Researcher: The target is a CarD-like/TRCF RNAP-interacting domain-containing protein from a Caldilineaceae bacterium, and the binder is a 78-residue minibinder.

Target sequence: MQFAVGENVVHPSHGAGQIIDIEKQELVSGFHQYYVIEFAGKRLTIRVPERRVKDLGMRNVMSQKRYETVLNTLRSLPGQLPKNFKERRQVVAEMINSGVPKRIAEAVRDLTWRRRAAHLTKADSEQLSEGRERLIAEMSLARECEMAEARLEIDEALSTAVAAKAKEEDIAA

Starting binder: QIRFIITDGKLFVIFDFENGNDVYIVEADADDEDSLEEMREFLLRFLRKLAAKGDIDEEEYKEILERFEEALRKARRQ

The predicted pose of the binder on its target:
């Protein structure tokens, strides 16, 4: 048993949730035991076969140390995303789909800067929303706090990053 | 293959593909219309991915949606 009931986990495709039960059933031939997972902010429950969780790359939510690293990343000076929308979409998709919180945080930070400094396409805005949702869900479960609290903390960190970048560009001008 | 089961006030969608390589079960609360709508959106995203890969054709896509809508009607009658 890799996970226990009550543990907070991350599914690479579905995001952060909590294991609420371990259930025996025979609905699919060859699969007898399932983790039952409620995902943060969702109204669906997903059952994942116990023997599939390692191959899928499921993990526990980030540690408190990793949490601080993510916040520091969100506060740090934003990078510049590609100006070409196709190239930008691909770069951001790779960052978000990596499933690595630090990489997702970099994408969210850089898109937040782009929103302030230029313009977000519809695709940019959808990617920003996805990245934010993944961070909010995992970070709220990691601290066992309300999603609204995690959202506020993330937004405060992003505000720091954007202010620092704006100040840097004023000096360089 | 995709199967639909309605029991105990729940709608279950069973995803069973590639000889167990893509297996999971998604549950919606039949008494919660937002939950049912989330299930529809989940299924549509999944079906669009399958169609984009060429794993299902337009006729299969429509058949699965028709079966899903029937399951929704049954779920709402509980």
């Amino acid at each position: 048993m890799q996970f226990a009931v009550g543990e907070n986990v991350v599914h690479p495709s579905h995001g952060a949730g909590q294991i609420i039960d371990i259930e025996k059933q025979e609905l699919v031939s060859g699969f007898h035991q399932y983790y039952v997972i409620e995902f943060a902010g969702k109204r669906l429950t997903i059952r994942v076969p116990e023997r599939r969780v390692k191959d899928l790359g499921m993990r526990n939510v980030m540690s408190q140390k990793r949490y601080e690293t993510v916040l520091n990343t969100l506060r740090s000076l934003p990078g510049q995303l590609p100006k070409n929308f196709k190239e930008r979409r691909q770069v951001v998709a790779e960052m978000i789909n990596s499933g690595v919180p630090k990489r997702i945080a970099e994408a969210v930070r850089d898109l937040t800067w782009r929103r302030r400094a230029a313009h977000l396409t519809k695709a940019d805005s959808e990617q920003l929303s996805e990245g934010r949702e993944r961070l909010i869900a995992e970070m709220s479960l990691a601290r066992e706090c309300e999603m609204a609290e995690a959202r506020l903390e993330i937004d405060e960190a992003l505000s720091t990053a954007v202010a620092a970048k704006a100040k840097e560009e004023d000096i360089a001008a | 293959q995709i199967r639909f089961i309605i029991t105990d006030g729940k709608l279950f969608v069973i995803f069973d593909f590639e000889n167990g390589n893509d297996v999971y079960i998604v549950e919606a609360d039949a008494d919660d219309e937002d939950s049912l709508e989330e299930m529809r959106e989940f299924l549509l995203r999944f079906l669009r991915k399958l169609a984009a890969k060429g794993d299902i054709d337009e006729e299969e896509y429509k058949e699965i949606l028709e079966r899903f809508e029937e399951a929704l009607r049954k779920a709402r009658r509980q």

Where does the binder sit?

Modeller: Its third strand pairs with the target strand running from Arg43 to Arg47, and its first helix lies over target Lys42, Arg43 and Leu44. Target His14 and the loop residues Leu27, Val28 and Phe31 flank the site. All structures and outcomes here are computed predictions, not measurements.

Researcher: With Ile5Phe/Val23Tyr, does the binder become less sticky?

Modeller: Yes, much less, by prediction. Binder position 5 still rests on target Leu27. Val23, however, nestles against target Val28, Phe31 and Pro49, whereas tyrosine keeps only Val28. The ring may be too large for that nook, though the two changes aren't separated.

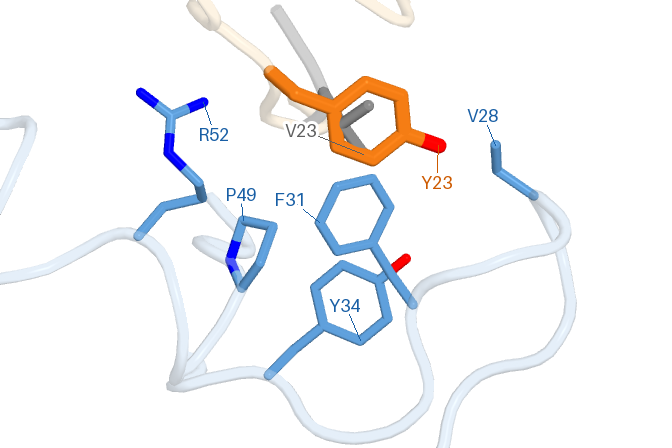
Val23Tyr near target Val28, Phe31 and Pro49, with the old side chain gray, the new one orange and target residues blue. Dashes in these pictures mark polar contacts in a single prediction; the text counts only contacts that most of the models share.

Researcher: Is complex formation favoured or disfavoured by Val23Gly/Ile25Trp/Phe42Leu?

Modeller: Disfavoured, in the model. Without a side chain, binder position 23 only grazes the target. Trp25 keeps target Tyr34 and Arg47 but loses Leu27, while Leu42 retains target His14 and Leu44. The binder shifts and loses the backbone hydrogen bond from its Glu27 to target Thr45, suggesting poorer strand pairing.

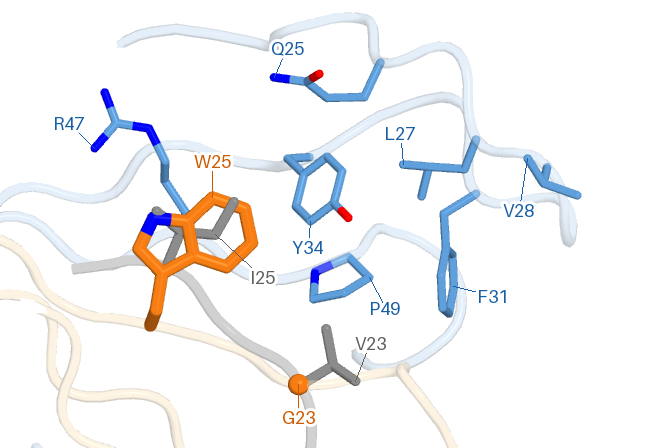
Ile25Trp and Val23Gly beside target Leu27, Val28, Phe31, Tyr34, Arg47 and Pro49.

Researcher: Does Val23Met/Met39Phe hold the target more firmly than the parent, our best design so far?

Modeller: No, far less firmly, the prediction says. No reliable pose emerges, so contacts can't explain it. Both changes enlarge side chains that touch the target, with binder Met39 lying on target Leu44, so crowding is possible.

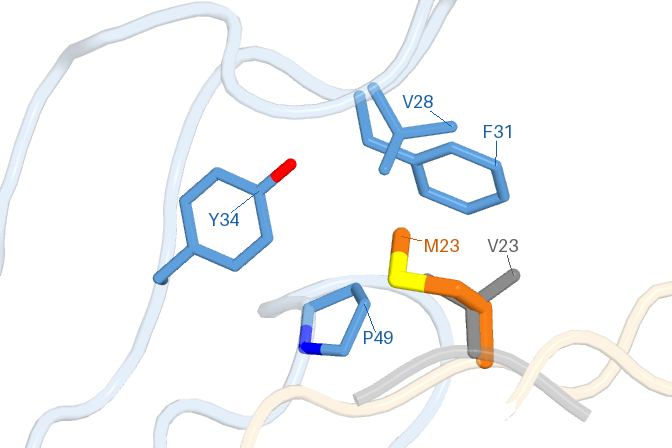
Val23Met beside target Val28, Phe31, Tyr34 and Pro49.

Researcher: Is Asp32Glu/Asp34Phe/Phe42Asn worth making?

Modeller: Probably not: predicted binding falls sharply, and the binder's placement is uncertain. In the parent, both aspartates form salt bridges with target Arg43, and Phe42 covers target His14 and Leu44. A polar asparagine may suit that patch poorly, but any of the three could be responsible.

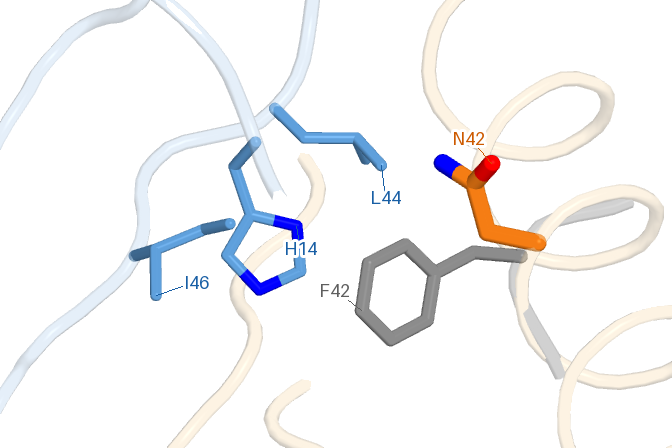
Phe42Asn laid onto the parent's pose, near target His14, Leu44 and Ile46.

Researcher: True or false: Asp34Ile/Ser35Ala/Phe42Val outperforms the parent.

Modeller: True, as modelled, and it becomes the parent. Binder position 34 gives up its salt bridge to target Arg43 and position 35 its hydrogen bond to that residue's backbone, yet both new side chains pack against it. Arginine's long hydrocarbon stem can suit such nonpolar neighbours. Binder Val42 only brushes target His14 and Leu44, and binder Glu38 gains a hydrogen bond to Leu44's backbone. Smaller side chains may let the helix settle better, though no single change can be credited.

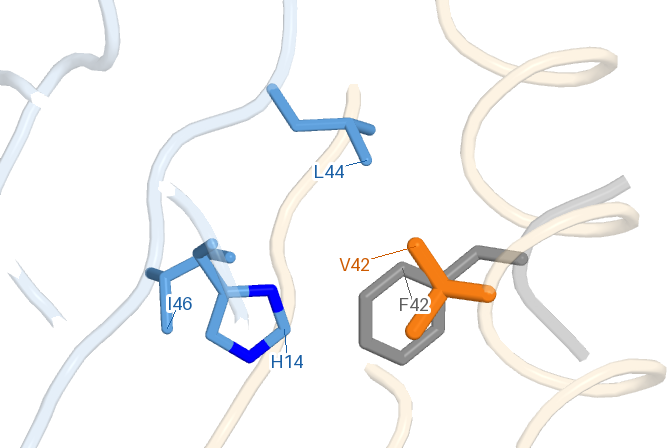
Phe42Val beside target His14, Leu44 and Ile46.

Researcher: Does Tyr24Met/Glu38Asn make the binder less sticky?

Modeller: No, it is predicted to be stickier, and both changes carry forward. On the third strand, the parent's Tyr24 touches target His14, while flexible methionine reaches Ile46 too. On the helix, Asn38 swaps glutamate's hydrogen bonds to the backbone of target Arg43 and Leu44 for one to that of Lys42, still packing against Lys42 and Leu44. Either change could supply the gain.

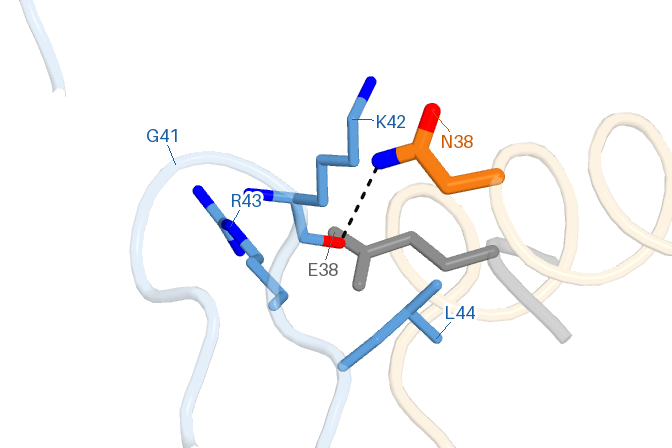
Glu38Asn beside target Gly41, Lys42, Arg43 and Leu44.

Researcher: Does Ile5Asp/Ala28Gly/Glu37Lys favour or disfavour the complex?

Modeller: Neither; predicted binding is about level, so the parent stays. Binder Ile5 and Ala28 hardly reach the target, and position 37 makes no lasting contact with either charge, which may explain the tolerance. Binder Arg3 and Ile14 lose target Leu27, while small contacts appear elsewhere.

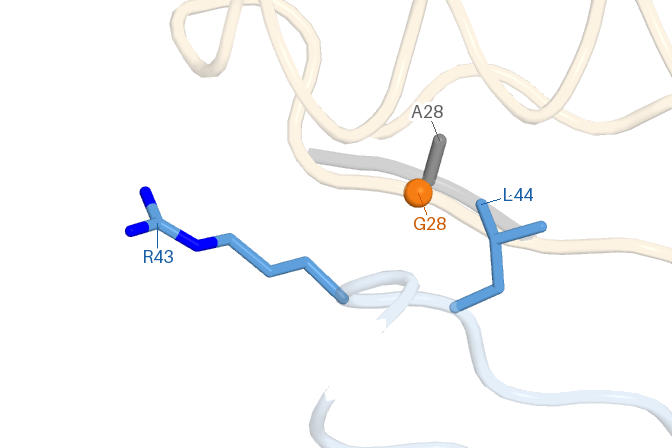
Ala28Gly near target Arg43 and Leu44.

Researcher: Is the target held more firmly with Ile14Lys/Asp16Glu/Ala35Met?

Modeller: No, the computed hold is much weaker. On the second strand, binder Lys14 replaces packing on target Leu27 with a hydrogen bond to its backbone, and binder Arg3 loses its own bond there. Glu16 still meets target Val28, and Met35 still meets target Arg43. Lost nonpolar packing or extra bulk at 35 may hurt, but the contacts hardly explain so large a drop.

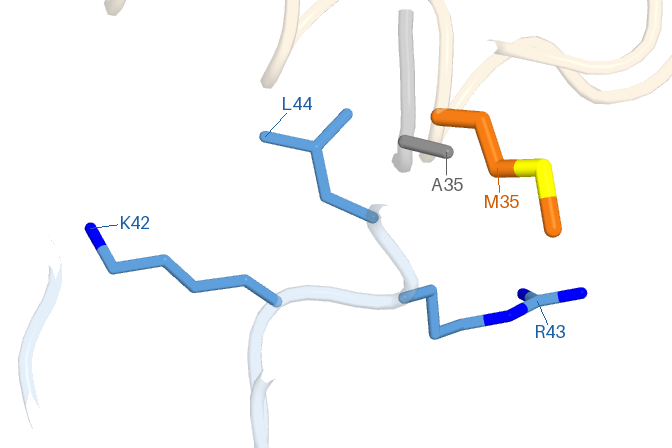
Ala35Met beside target Lys42, Arg43 and Leu44.

Researcher: What about Ala35Trp/Val42Asn? Worth it?

Modeller: Probably not; a steep loss is expected, with no dependable pose. Tryptophan may not fit where alanine meets target Arg43, and asparagine again replaces a nonpolar neighbour of target His14. Both readings are inferences.

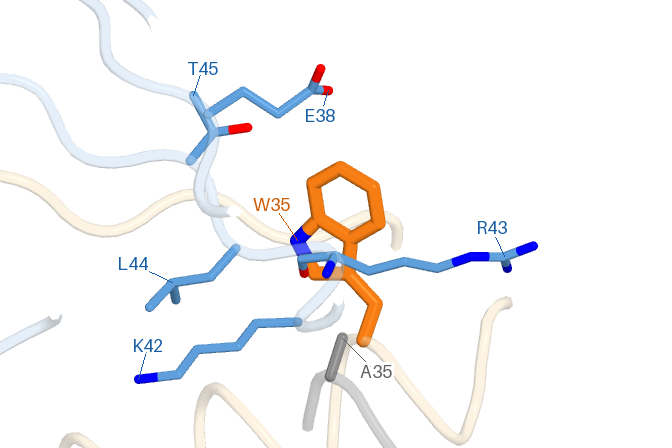
Ala35Trp among target Glu38, Lys42, Arg43, Leu44 and Thr45.

Researcher: True or false: Ala28Ile/Asn38Ser/Met39Leu beats the parent.

Modeller: False, it is predicted to underperform. Binder Ser38 reproduces asparagine's contacts with target Lys42 and Leu44, and positions 28 and 39 remain at the fringe. Binder Ile14 slips off target Leu27, but the local contacts offer no clear cause.

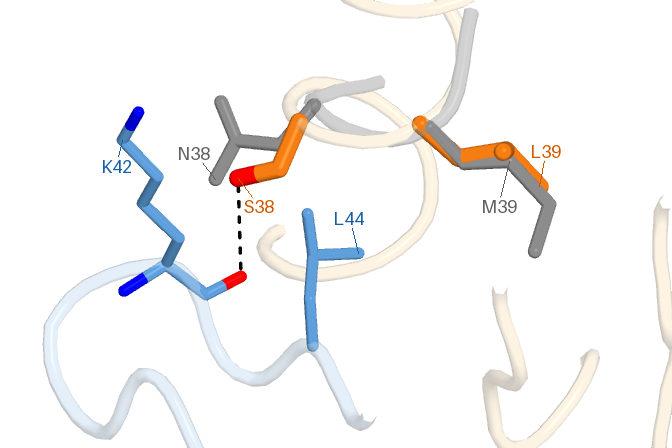
Asn38Ser and Met39Leu near target Lys42 and Leu44.

Researcher: Is the Gly20Ile/Val42Ile variant less sticky?

Modeller: No, about equally sticky in the model, and the parent is kept. Binder Ile42 rests on target His14, as valine does in this parent. Loop position 20 loses its backbone hydrogen bond to target Arg52, while binder Glu18 gains salt bridges to target Arg51 and Arg52, perhaps compensating.

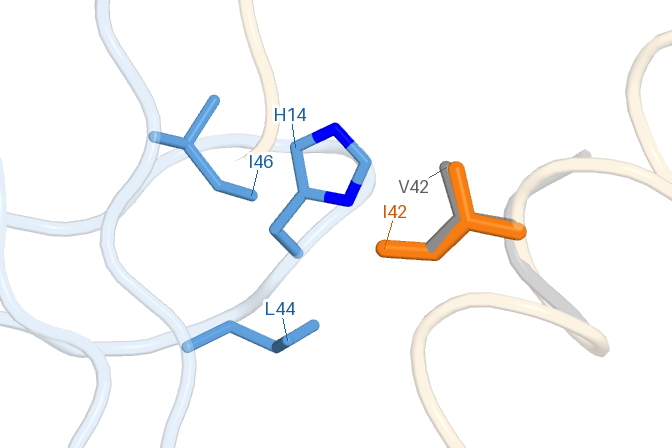
Val42Ile beside target His14, Leu44 and Ile46.

Researcher: Is complex formation favoured by Arg3Gln/Phe12Gln/Glu27Asp?

Modeller: It is predicted to be disfavoured. Binder Gln3 drops arginine's hydrogen bond to the backbone of target Leu27, and position 12 stays marginal. The shorter Asp27 keeps the strand pairing and the salt bridge to target Arg47, but stops packing on Thr45. These small losses may add up.

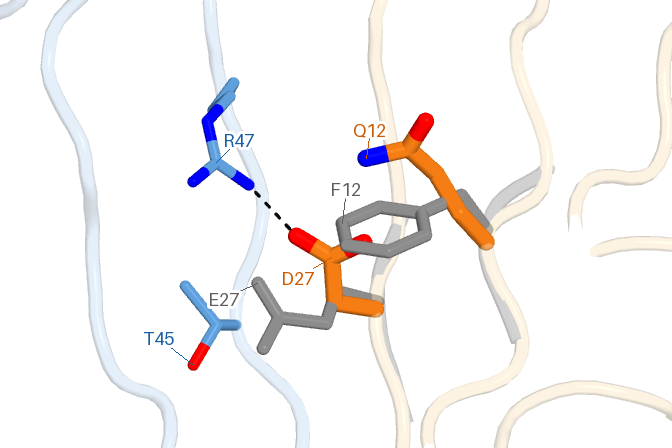
Glu27Asp and Phe12Gln beside target Thr45 and Arg47.

Researcher: Does Phe12Met/Met24Trp/Asn38Leu grip more firmly than the parent?

Modeller: No, less firmly, as computed. Binder Trp24 touches target His14 but misses Ile46, like the earlier tyrosine. Leu38 packs on target Arg43 and Leu44, but its side chain cannot hydrogen-bond, and the link to Lys42 disappears. Position 12 remains peripheral, so the other two are likelier causes.

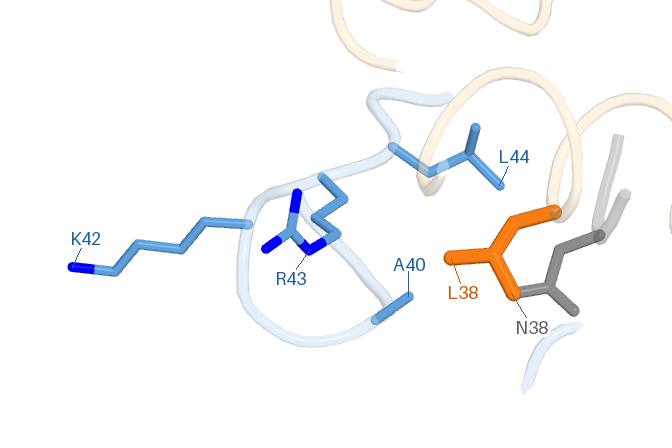
Asn38Leu beside target Ala40, Lys42, Arg43 and Leu44.

Researcher: Would Arg3Val/Gly20His/Ala35Asp be worthwhile?

Modeller: Probably not: modelled binding drops heavily, and no trustworthy pose remains. In the parent, binder Arg3 and Gly20 hydrogen-bond to target Leu27 and Arg52. Other rounds lose each bond at less cost, casting suspicion on Asp35. Despite target Arg43's opposite charge, a carboxylate may sit badly so near its backbone.

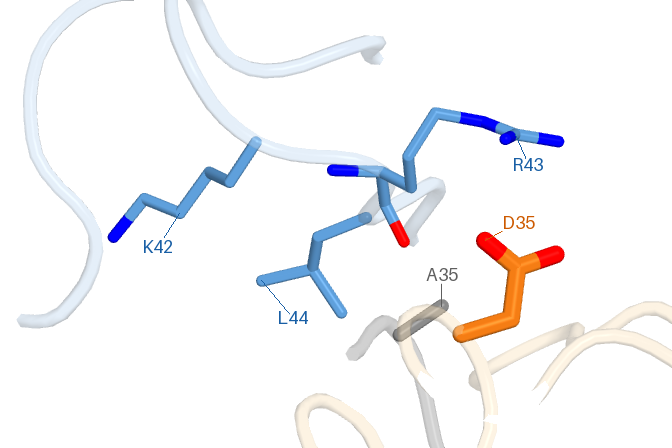
Ala35Asp beside target Lys42, Arg43 and Leu44.

Researcher: True or false: Ile25Pro/Glu27Asp outperforms the parent.

Modeller: False, it falls far short in the prediction. Both positions keep their contacts, although binder Arg3 and Ile14 lose target Leu27, so the contacts explain little. Proline lacks an amide hydrogen and fits strands poorly, so it may strain the pairing with target Arg47.

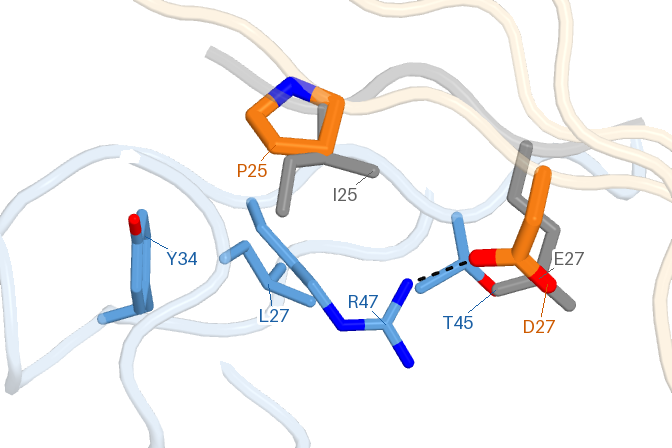
Ile25Pro and Glu27Asp beside target Leu27, Tyr34, Thr45 and Arg47.

Researcher: Which design is best overall?

Modeller: The one carrying Tyr24Met/Asp34Ile/Ser35Ala/Glu38Asn/Phe42Val. It is predicted to bind better than the start, with a confidently modelled interface.

Final binder: QIRFIITDGKLFVIFDFENGNDVMIVEADADDEIALENMREVLLRFLRKLAAKGDIDEEEYKEILERFEEALRKARRQ

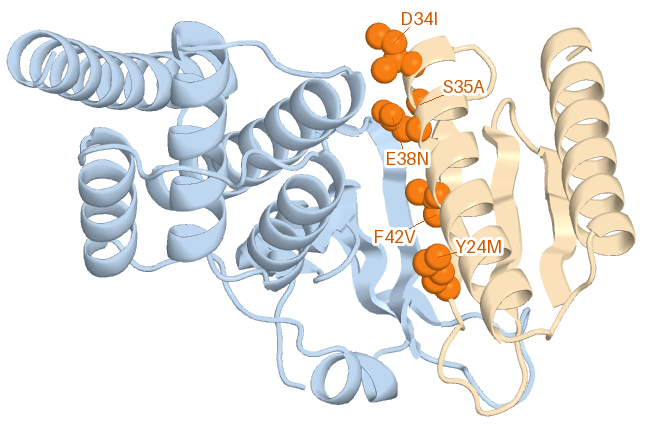
The final complex, with the target pale blue, the binder pale orange and side chains that differ from the start as orange spheres.

Researcher: What does this target want from a binder?

Modeller: The predictions favour a strand whose Ile25 and Glu27 pair with target Arg47 and Thr45, with Glu27 also forming a salt bridge to Arg47. Around them belong moderately sized nonpolar side chains: binder Val23 against target Val28, Phe31 and Pro49, Met24 against His14 and Ile46, and Val26 against Leu44 and Ile46. Binder Arg3 and Ile14 hold target Leu27.

On the helix side, they favour binder Asp32, Ile34 and a small Ala35 around target Arg43, Asn38 bonding to the backbone of target Lys42, and valine or isoleucine at binder position 42 beside target His14.

They argue against replacing binder Val23, proline or tryptophan at 25, bulk or charge at 35, and asparagine at 42. Every round combines changes, so each single-position preference remains an inference.